# Pairing a minibinder with the sheet of a subtilisin inhibitor domain

A β-sheet with a free edge poses a mixed chemical problem: its backbone offers hydrogen bonds, while its face intersperses hydrophobic side chains with polar and charged ones. Here that sheet belongs to a subtilisin inhibitor domain-containing protein from Phascolomyces articulosus, and its partner is a 64-residue minibinder. Every structure, and every gain, loss or lack of effect, is a computational estimate rather than a measurement.

Target: MKYYLALSLFMAAGIVNASSSNVTIPAQTNIEISVVENLIIYEWQLICYQHSESGGTHPEGKEACSEISQLQVSLGDAIEKAEPSGICPTIVRPANLTIDGIVGGKETLFTEEYTNSCYLKNTMSGAELPSLVPFNEDGTYNTGKSE

Starting binder: VSDDEDWIEEEHIFYDDDGDPIPVTILRRKGGLPFNARKAARYGRILLKIVRREKRRLRRLRRR

A model of the two together, with the target as the first chain:
């Protein structure tokens, strides 16, 4: 009978631990996403909590967190193996992507250079991560500026 | 021109192998992760690669 009480406390302790401190239970995903293009650096922070809740500075964070949660492989493998979706101009204006942090409790550091931002965007789409690097409809990076 | 208080443009200067300045603009929203030495080193490596390519391109354009 003592083990019944331990099971009951275990359930309560689990709930308390899940809600008690950000120091002891880190977010499921917490990454910095950056793109270096033409001496401009674009930075986003994406924090993913349970049930696709998002934090940080990412303007499409809910969508990005949902896409990450559906991955069947590591984030880096998904992007590395992706085929770009669609057609891009061949203009060379390199975009250097970096993703650094924790994804699903695992340390992740991914860096890759793309011929241009269209290739970057289409590769993210091919990886089933179309929201991870946020773009405006005009093809510019979405920094979260609401104008 | 924007009045968005959440949006930040930060100016930074990196230096290349010749000691020439590389002025860079960082675009981000307020509340992100702070700038730190590890991030600066990573950006520096990428920026140096970019500047080296541009200097090579400019040398080729000066040849006839």
């Amino acid at each position: 009978m003592k083990y019944y009480l331990a099971l009951s406390l275990f359930m309560a302790a689990g709930i308390v631990n899940a809600s008690s401190s950000n120091v002891t239970i880190p977010a499921q995903t917490n990454i910095e996403i950056s793109v270096v293009e033409n001496l401009i650096i674009y930075e986003w922070q994406l924090i993913c909590y349970q049930h696709s809740e998002s934090g940080g500075t990412h303007p499409e964070g809910k969508e990005a967190c949902s896409e990450i949660s559906q991955l069947q492989v590591s984030l880096g493998d998904a992007i590395e193996k992706a085929e770009p979706s669609g057609i891009c101009p061949t203009i060379v204006r390199p975009a250097n992507l970096t993703i650094d942090g924790i994804v699903g409790g695992k340390e992740t550091l991914f860096t890759e250079e793309y011929t241009n931002s269209c290739y970057l965007k289409n590769t993210m789409s091919g990886a089933e991560l179309p929201s991870l690097v946020p773009f405006n409809e005009d093809g510019t990076y979405n920094t979260g500026k609401s104008e | 021109v924007s009045d968005d208080e959440d949006w930040i443009e930060e100016e930074h200067i990196f230096y290349d192998d010749d000691g020439d300045p590389i002025p860079v603009t960082i675009l981000r929203r307020k509340g992100g992760l702070p700038f730190n030495a590890r991030k600066a080193a990573r950006y520096g490596r990428i920026l140096l690669k970019i500047v080296r390519r541009e200097k090579r391109r400019l040398r080729r354009l000066r040849r006839r």

The binder's second strand pairs with target L39, I41 and E43, and its helix lies across the sheet. Each mutant carries substitutions in the binder and is compared with the template, the best design so far.

## I46L

Binder I46, in the helix, rests against target V36 and N96. The leucine mutant is predicted to bind more weakly and is dropped. Leucine reaches the same residues, so the contacts offer no explanation, though isoleucine's β-branched shape may fit better.

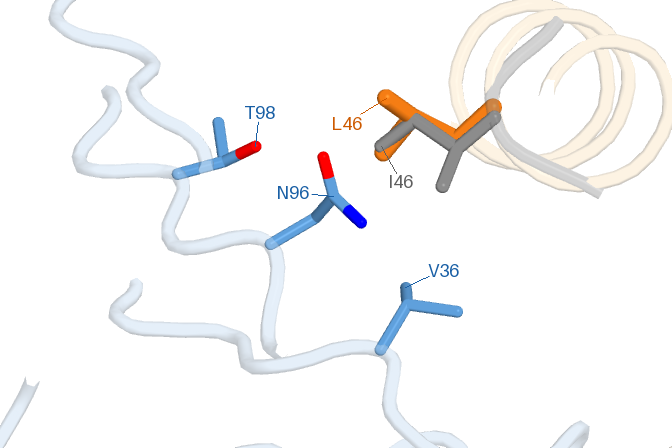
I46L beside target V36, N96 and T98, with the old side chain gray, the new one orange and target residues blue. Dashes in these pictures mark polar contacts in a single prediction; some don't hold up in repeat predictions, and the text doesn't count them.

## R53H

Farther along the helix, R53 forms a salt bridge with target E113. Histidine is predicted to destabilize the complex, so arginine stays. Shorter and mostly uncharged, H53 finds no lasting partner, and binder K49 also loses its hydrogen bond to target N96. Reach and charge probably both matter.

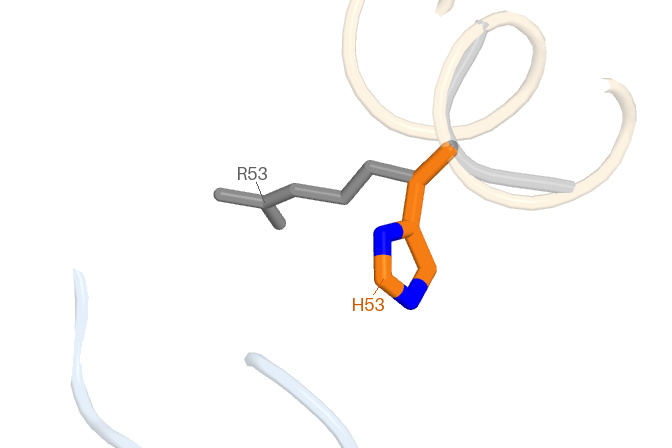
R53H, with the old binder laid onto the new pose and no target residue close enough to draw.

## L47Q

Helix residue L47 only grazes target V36 and L39. With glutamine, the mutant comes out far behind in the prediction and is discarded. Q47 meets V36, but binder I22 loses target L39 and binder R42 loses its packing against target D100. A polar amide may disrupt the hydrophobic cluster where helix, strand and target converge.

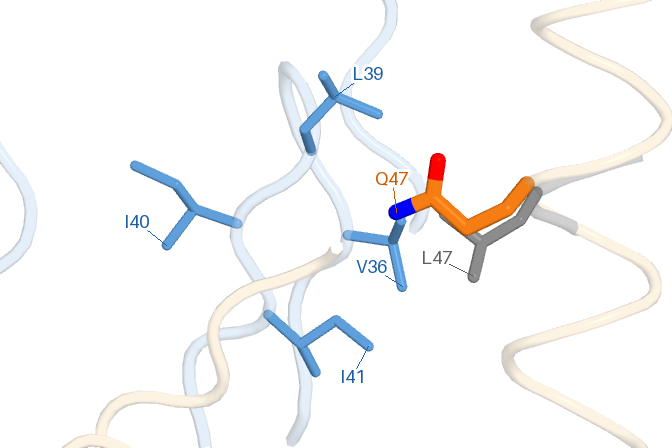
L47Q near target V36, L39, I40 and I41, with the old binder laid onto the new pose.

## W7Y and L27I

W7, on the first strand, lies against target T143 and K145. L27, on the second, touches target I40 and Y42 while its backbone bonds to I41 and E43. Together the substitutions are predicted to improve binding, and this mutant becomes the template. Y7 keeps K145, while I27 retains leucine's contacts and picks up T143. Isoleucine's preference for strands could help, but neither change is tested alone.

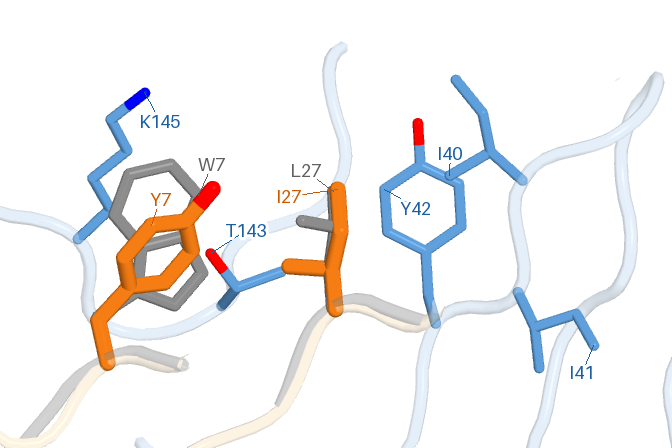
L27I and W7Y with target I40, I41, Y42, T143 and K145.

## I26Y and R53H

Strand residue I26 sits against target I41 and E43, and R53 pairs with target E113. The double mutant is predicted to bind more weakly, leaving the template unchanged. Y26 adds a hydrogen bond to E43, but binder R28 and Y43 stop packing against that glutamate, and H53 again lacks a partner. Since R53H was unfavorable alone, tyrosine need not be at fault.

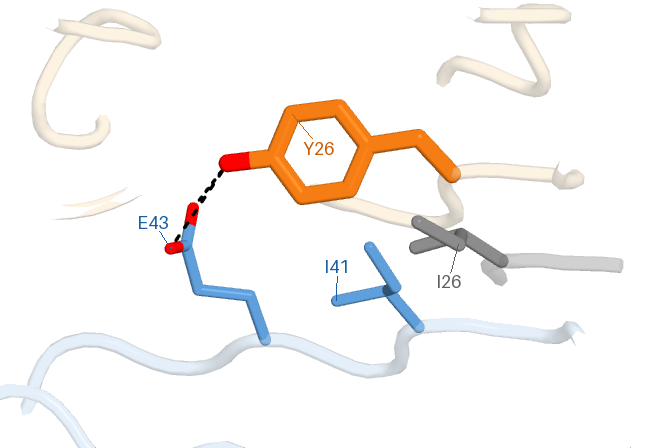
I26Y beside target I41 and E43.

## D4S

Loop residue D4 has no persistent contact with the target. Serine leaves predicted binding essentially unchanged and is not adopted. It finds no partner either, as one might expect outside the interface.

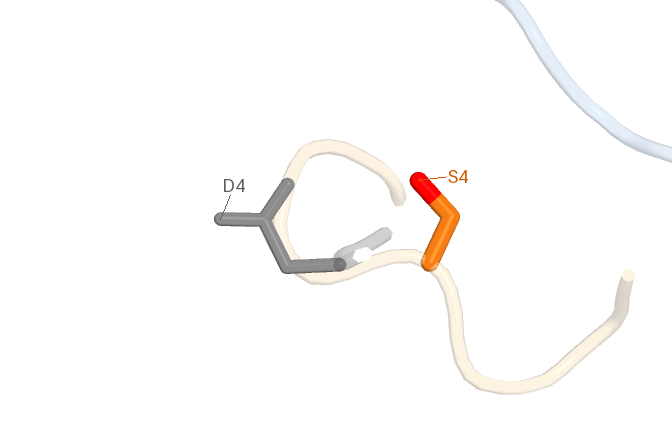
D4S, with the old binder laid onto the new pose and no target residue near enough to show.

## I27E

Binder I27 touches target I40, Y42 and T143 from the paired strand. Glutamate is predicted to stabilize the complex and is carried forward. E27 preserves the packing and backbone bonds, adding a hydrogen bond to T143 and a salt bridge to target K145. Binder E9 now pairs with K145 too, and Y7 meets target G144. Glutamate's methylenes apparently stand in for the hydrophobic side chain while its carboxylate engages the loop.

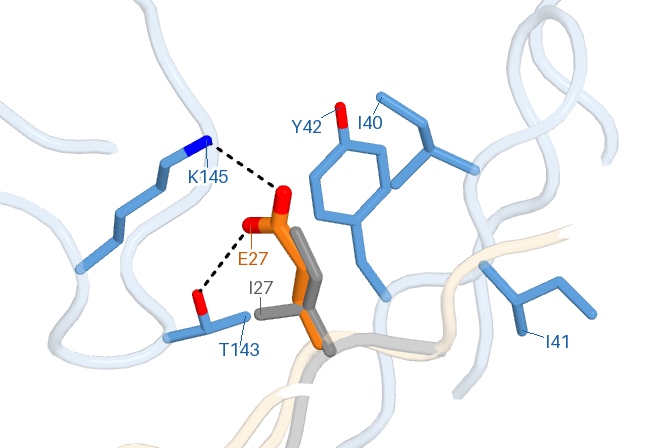
I27E among target I40, I41, Y42, T143 and K145.

## I50L

In the helix, I50 brushes target V36, N38, L39 and N96. Leucine comes out level in the prediction, and isoleucine is retained. L50 reaches target P94 while binder I22 loses target L39, perhaps an even trade.

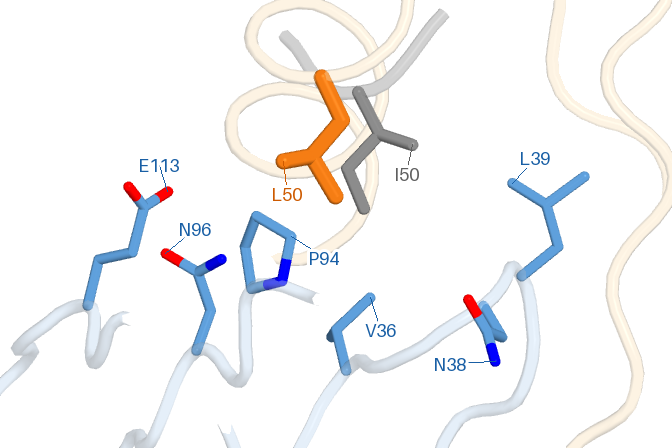
I50L with target V36, N38, L39, P94, N96 and E113.

## P23L

P23, early in the second strand, makes only glancing contact with target L39. The leucine mutant is predicted to bind about as tightly and is not kept. Its contact is equally marginal, suggesting that neither side chain contributes much.

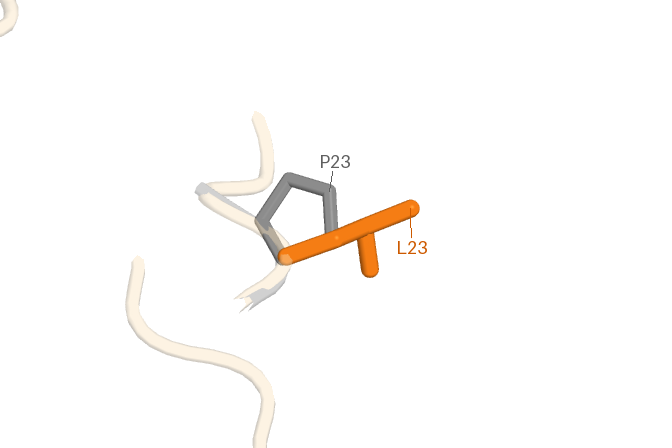
P23L, with no target residue close enough to be drawn.

## T25D

The backbone of binder T25 hydrogen-bonds to target L39 and I41. Aspartate is predicted to impair binding severely, so threonine remains. The mutant cannot be placed reliably, which leaves its contacts unknown. Aspartate is a poor strand former, and a charge beside these hydrophobic residues could further discourage pairing.

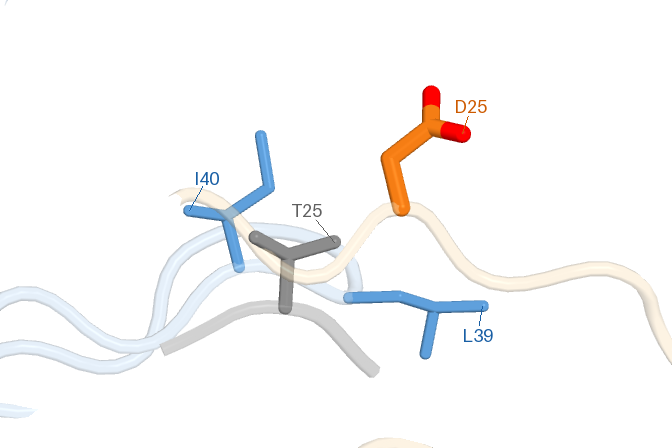
T25D near target L39 and I40, with the mutant laid onto the earlier design's pose.

## R42I

Helix residue R42 lies over target T98 and D100, forming a salt bridge with the latter. Isoleucine comes out ahead in the prediction and enters the template. I42 touches both residues without the bridge, while binder R38, already paired with D100, now also packs against it. With R38 serving that charge, a compact hydrophobic group may cover this patch better than a flexible arginine.

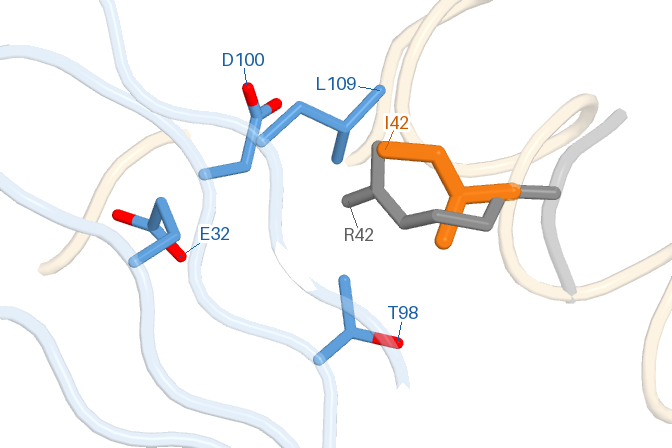
R42I with target E32, T98, D100 and L109.

## D4A and K49E

In this template D4 skims target G144 and K145, while helix residue K49 hydrogen-bonds to target N96 and pairs with E113. Predicted binding hardly moves, and neither substitution is kept. A4 touches target E147, and E49 loses both of lysine's interactions. These may be dispensable while binder R53 is present, although compensation by alanine cannot be excluded.

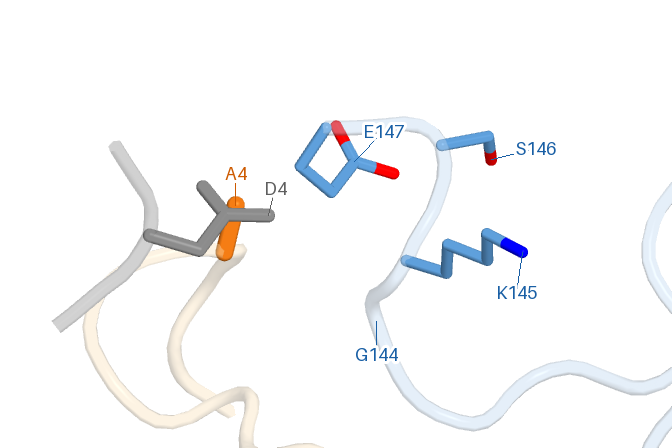
D4A beside target G144, K145, S146 and E147.

## Y7W and R28K

Y7 lies along target T143, G144 and K145, and strand residue R28 touches target E43. The pair is predicted neither to stabilize nor to destabilize the complex, so the template stands. W7 keeps G144 and K145, and K28 gains a salt bridge to E43, while binder E27 loses target I40. Either aromatic ring seems acceptable at position 7.

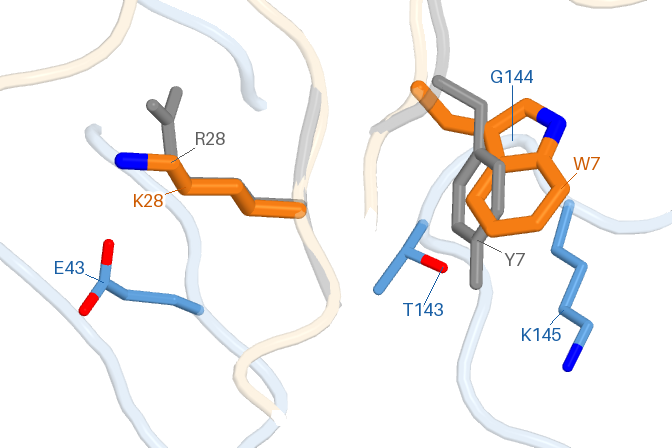
Y7W and R28K with target E43, T143, G144 and K145.

## L33Y and Y43M

Loop residue L33 touches target E32. Binder Y43, in the helix, contacts target S34 and I41 and hydrogen-bonds to E43. This mutant is predicted to bind more weakly and is set aside. Y33 gains hydrogen bonds to target N30 and Q45. M43 keeps S34 and I41 and reaches target T98, but lacks the bond to E43, and binder I42 loses T98 and D100. Disturbed helix packing is a plausible cause, though the substitutions cannot be separated.

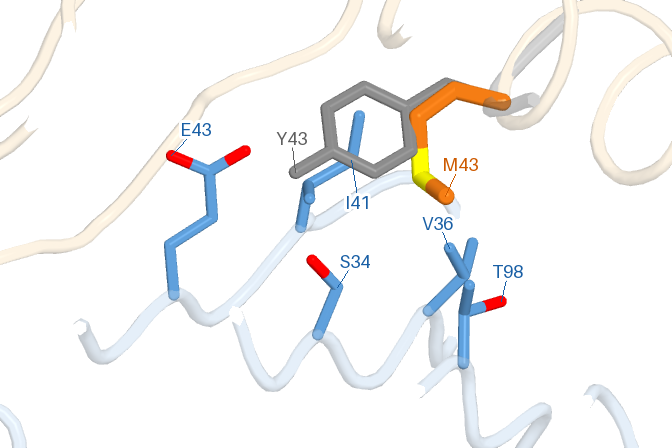
Y43M among target S34, V36, I41, E43 and T98.

## Y7S and I50L

Y7 covers target T143 through K145, and I50 lightly contacts target V36, L39 and N96. The prediction is a draw, and the template is kept. S7 retains only K145, binder E27 loses T143, and L50 again finds target P94. Since I50L alone was neutral, the ring at position 7 appears unnecessary.

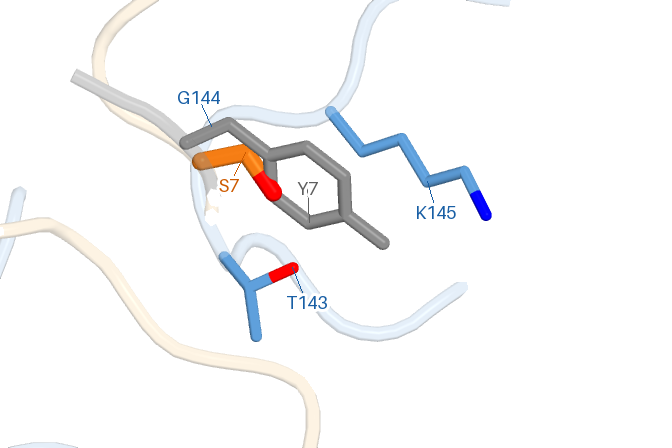
Y7S beside target T143, G144 and K145.

## R28K

Binder R28 rests against target E43, and here it is replaced on its own. Lysine has no appreciable effect on predicted binding and is not retained. It again forms a salt bridge with E43, perhaps adding little because binder K39 already pairs with that glutamate.

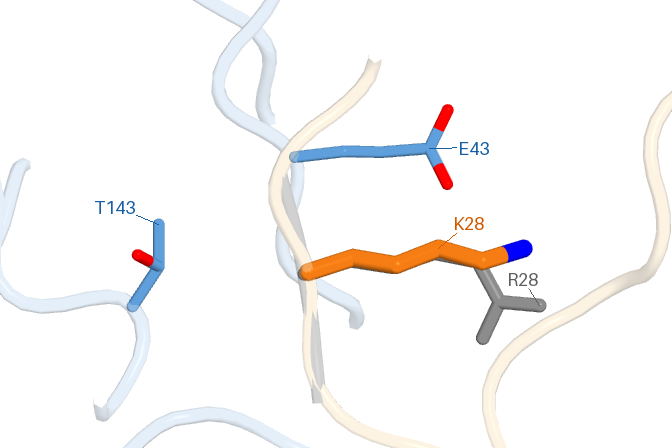
R28K with target E43 and T143.

## K30G

K30, in the loop after the second strand, makes only slight contact with target T57. Glycine is predicted to destabilize the complex greatly and is rejected. The binder shifts: G30 skims target E43 and T143, binder E27 gains a backbone bond to target L39, binder R28 reaches target I41, and Y7 loses the target loop altogether. Glycine's flexibility may let the strand pairing slip out of register.

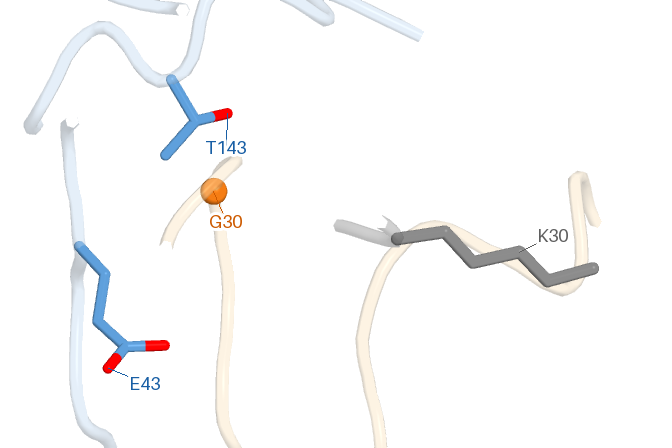
K30G near target E43 and T143, with the old binder laid onto the new pose.

## What the target wants

The best design carries W7Y, L27E (by way of isoleucine) and R42I. It is predicted to bind much more tightly than the starting binder, with a confidently modelled interface.

Final binder: VSDDEDYIEEEHIFYDDDGDPIPVTIERRKGGLPFNARKAAIYGRILLKIVRREKRRLRRLRRR

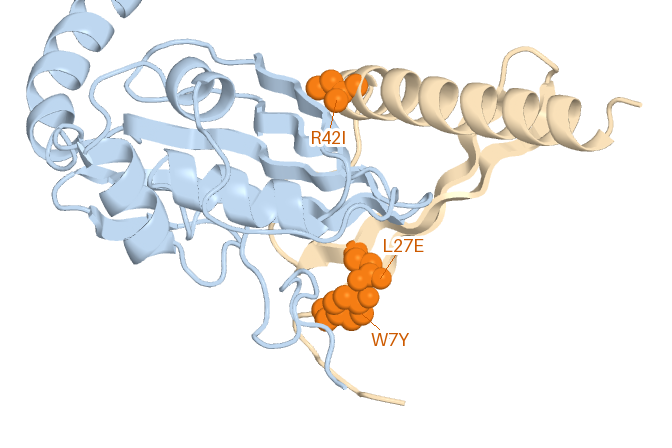
The final complex, with the target pale blue, the binder pale orange and side chains that differ from the start as orange spheres.

The predictions favor a binder whose positions 25 and 27 pair through the backbone with target L39, I41 and E43. Threonine suits position 25, and glutamate at 27 combines packing against target I40 and Y42 with polar bonds to T143 and K145.

In the helix, they favor isoleucine at 42 over target T98, isoleucine at 46 against target V36, and leucine at 47 beside target L39. Binder Y43 is worth keeping, though it was never changed alone. Around this patch, binder R38, K39 and R53 meet target D100, E32/E43 and E113 respectively, with only R53 tested directly.

Binder positions 4, 7, 23, 28, 50 and perhaps 49 tolerate the changes tried, and an extra salt bridge is no guarantee of tighter predicted binding. The predictions argue against histidine at 53, leucine at 46 and, most strongly, aspartate at 25, glycine at 30 and glutamine at 47.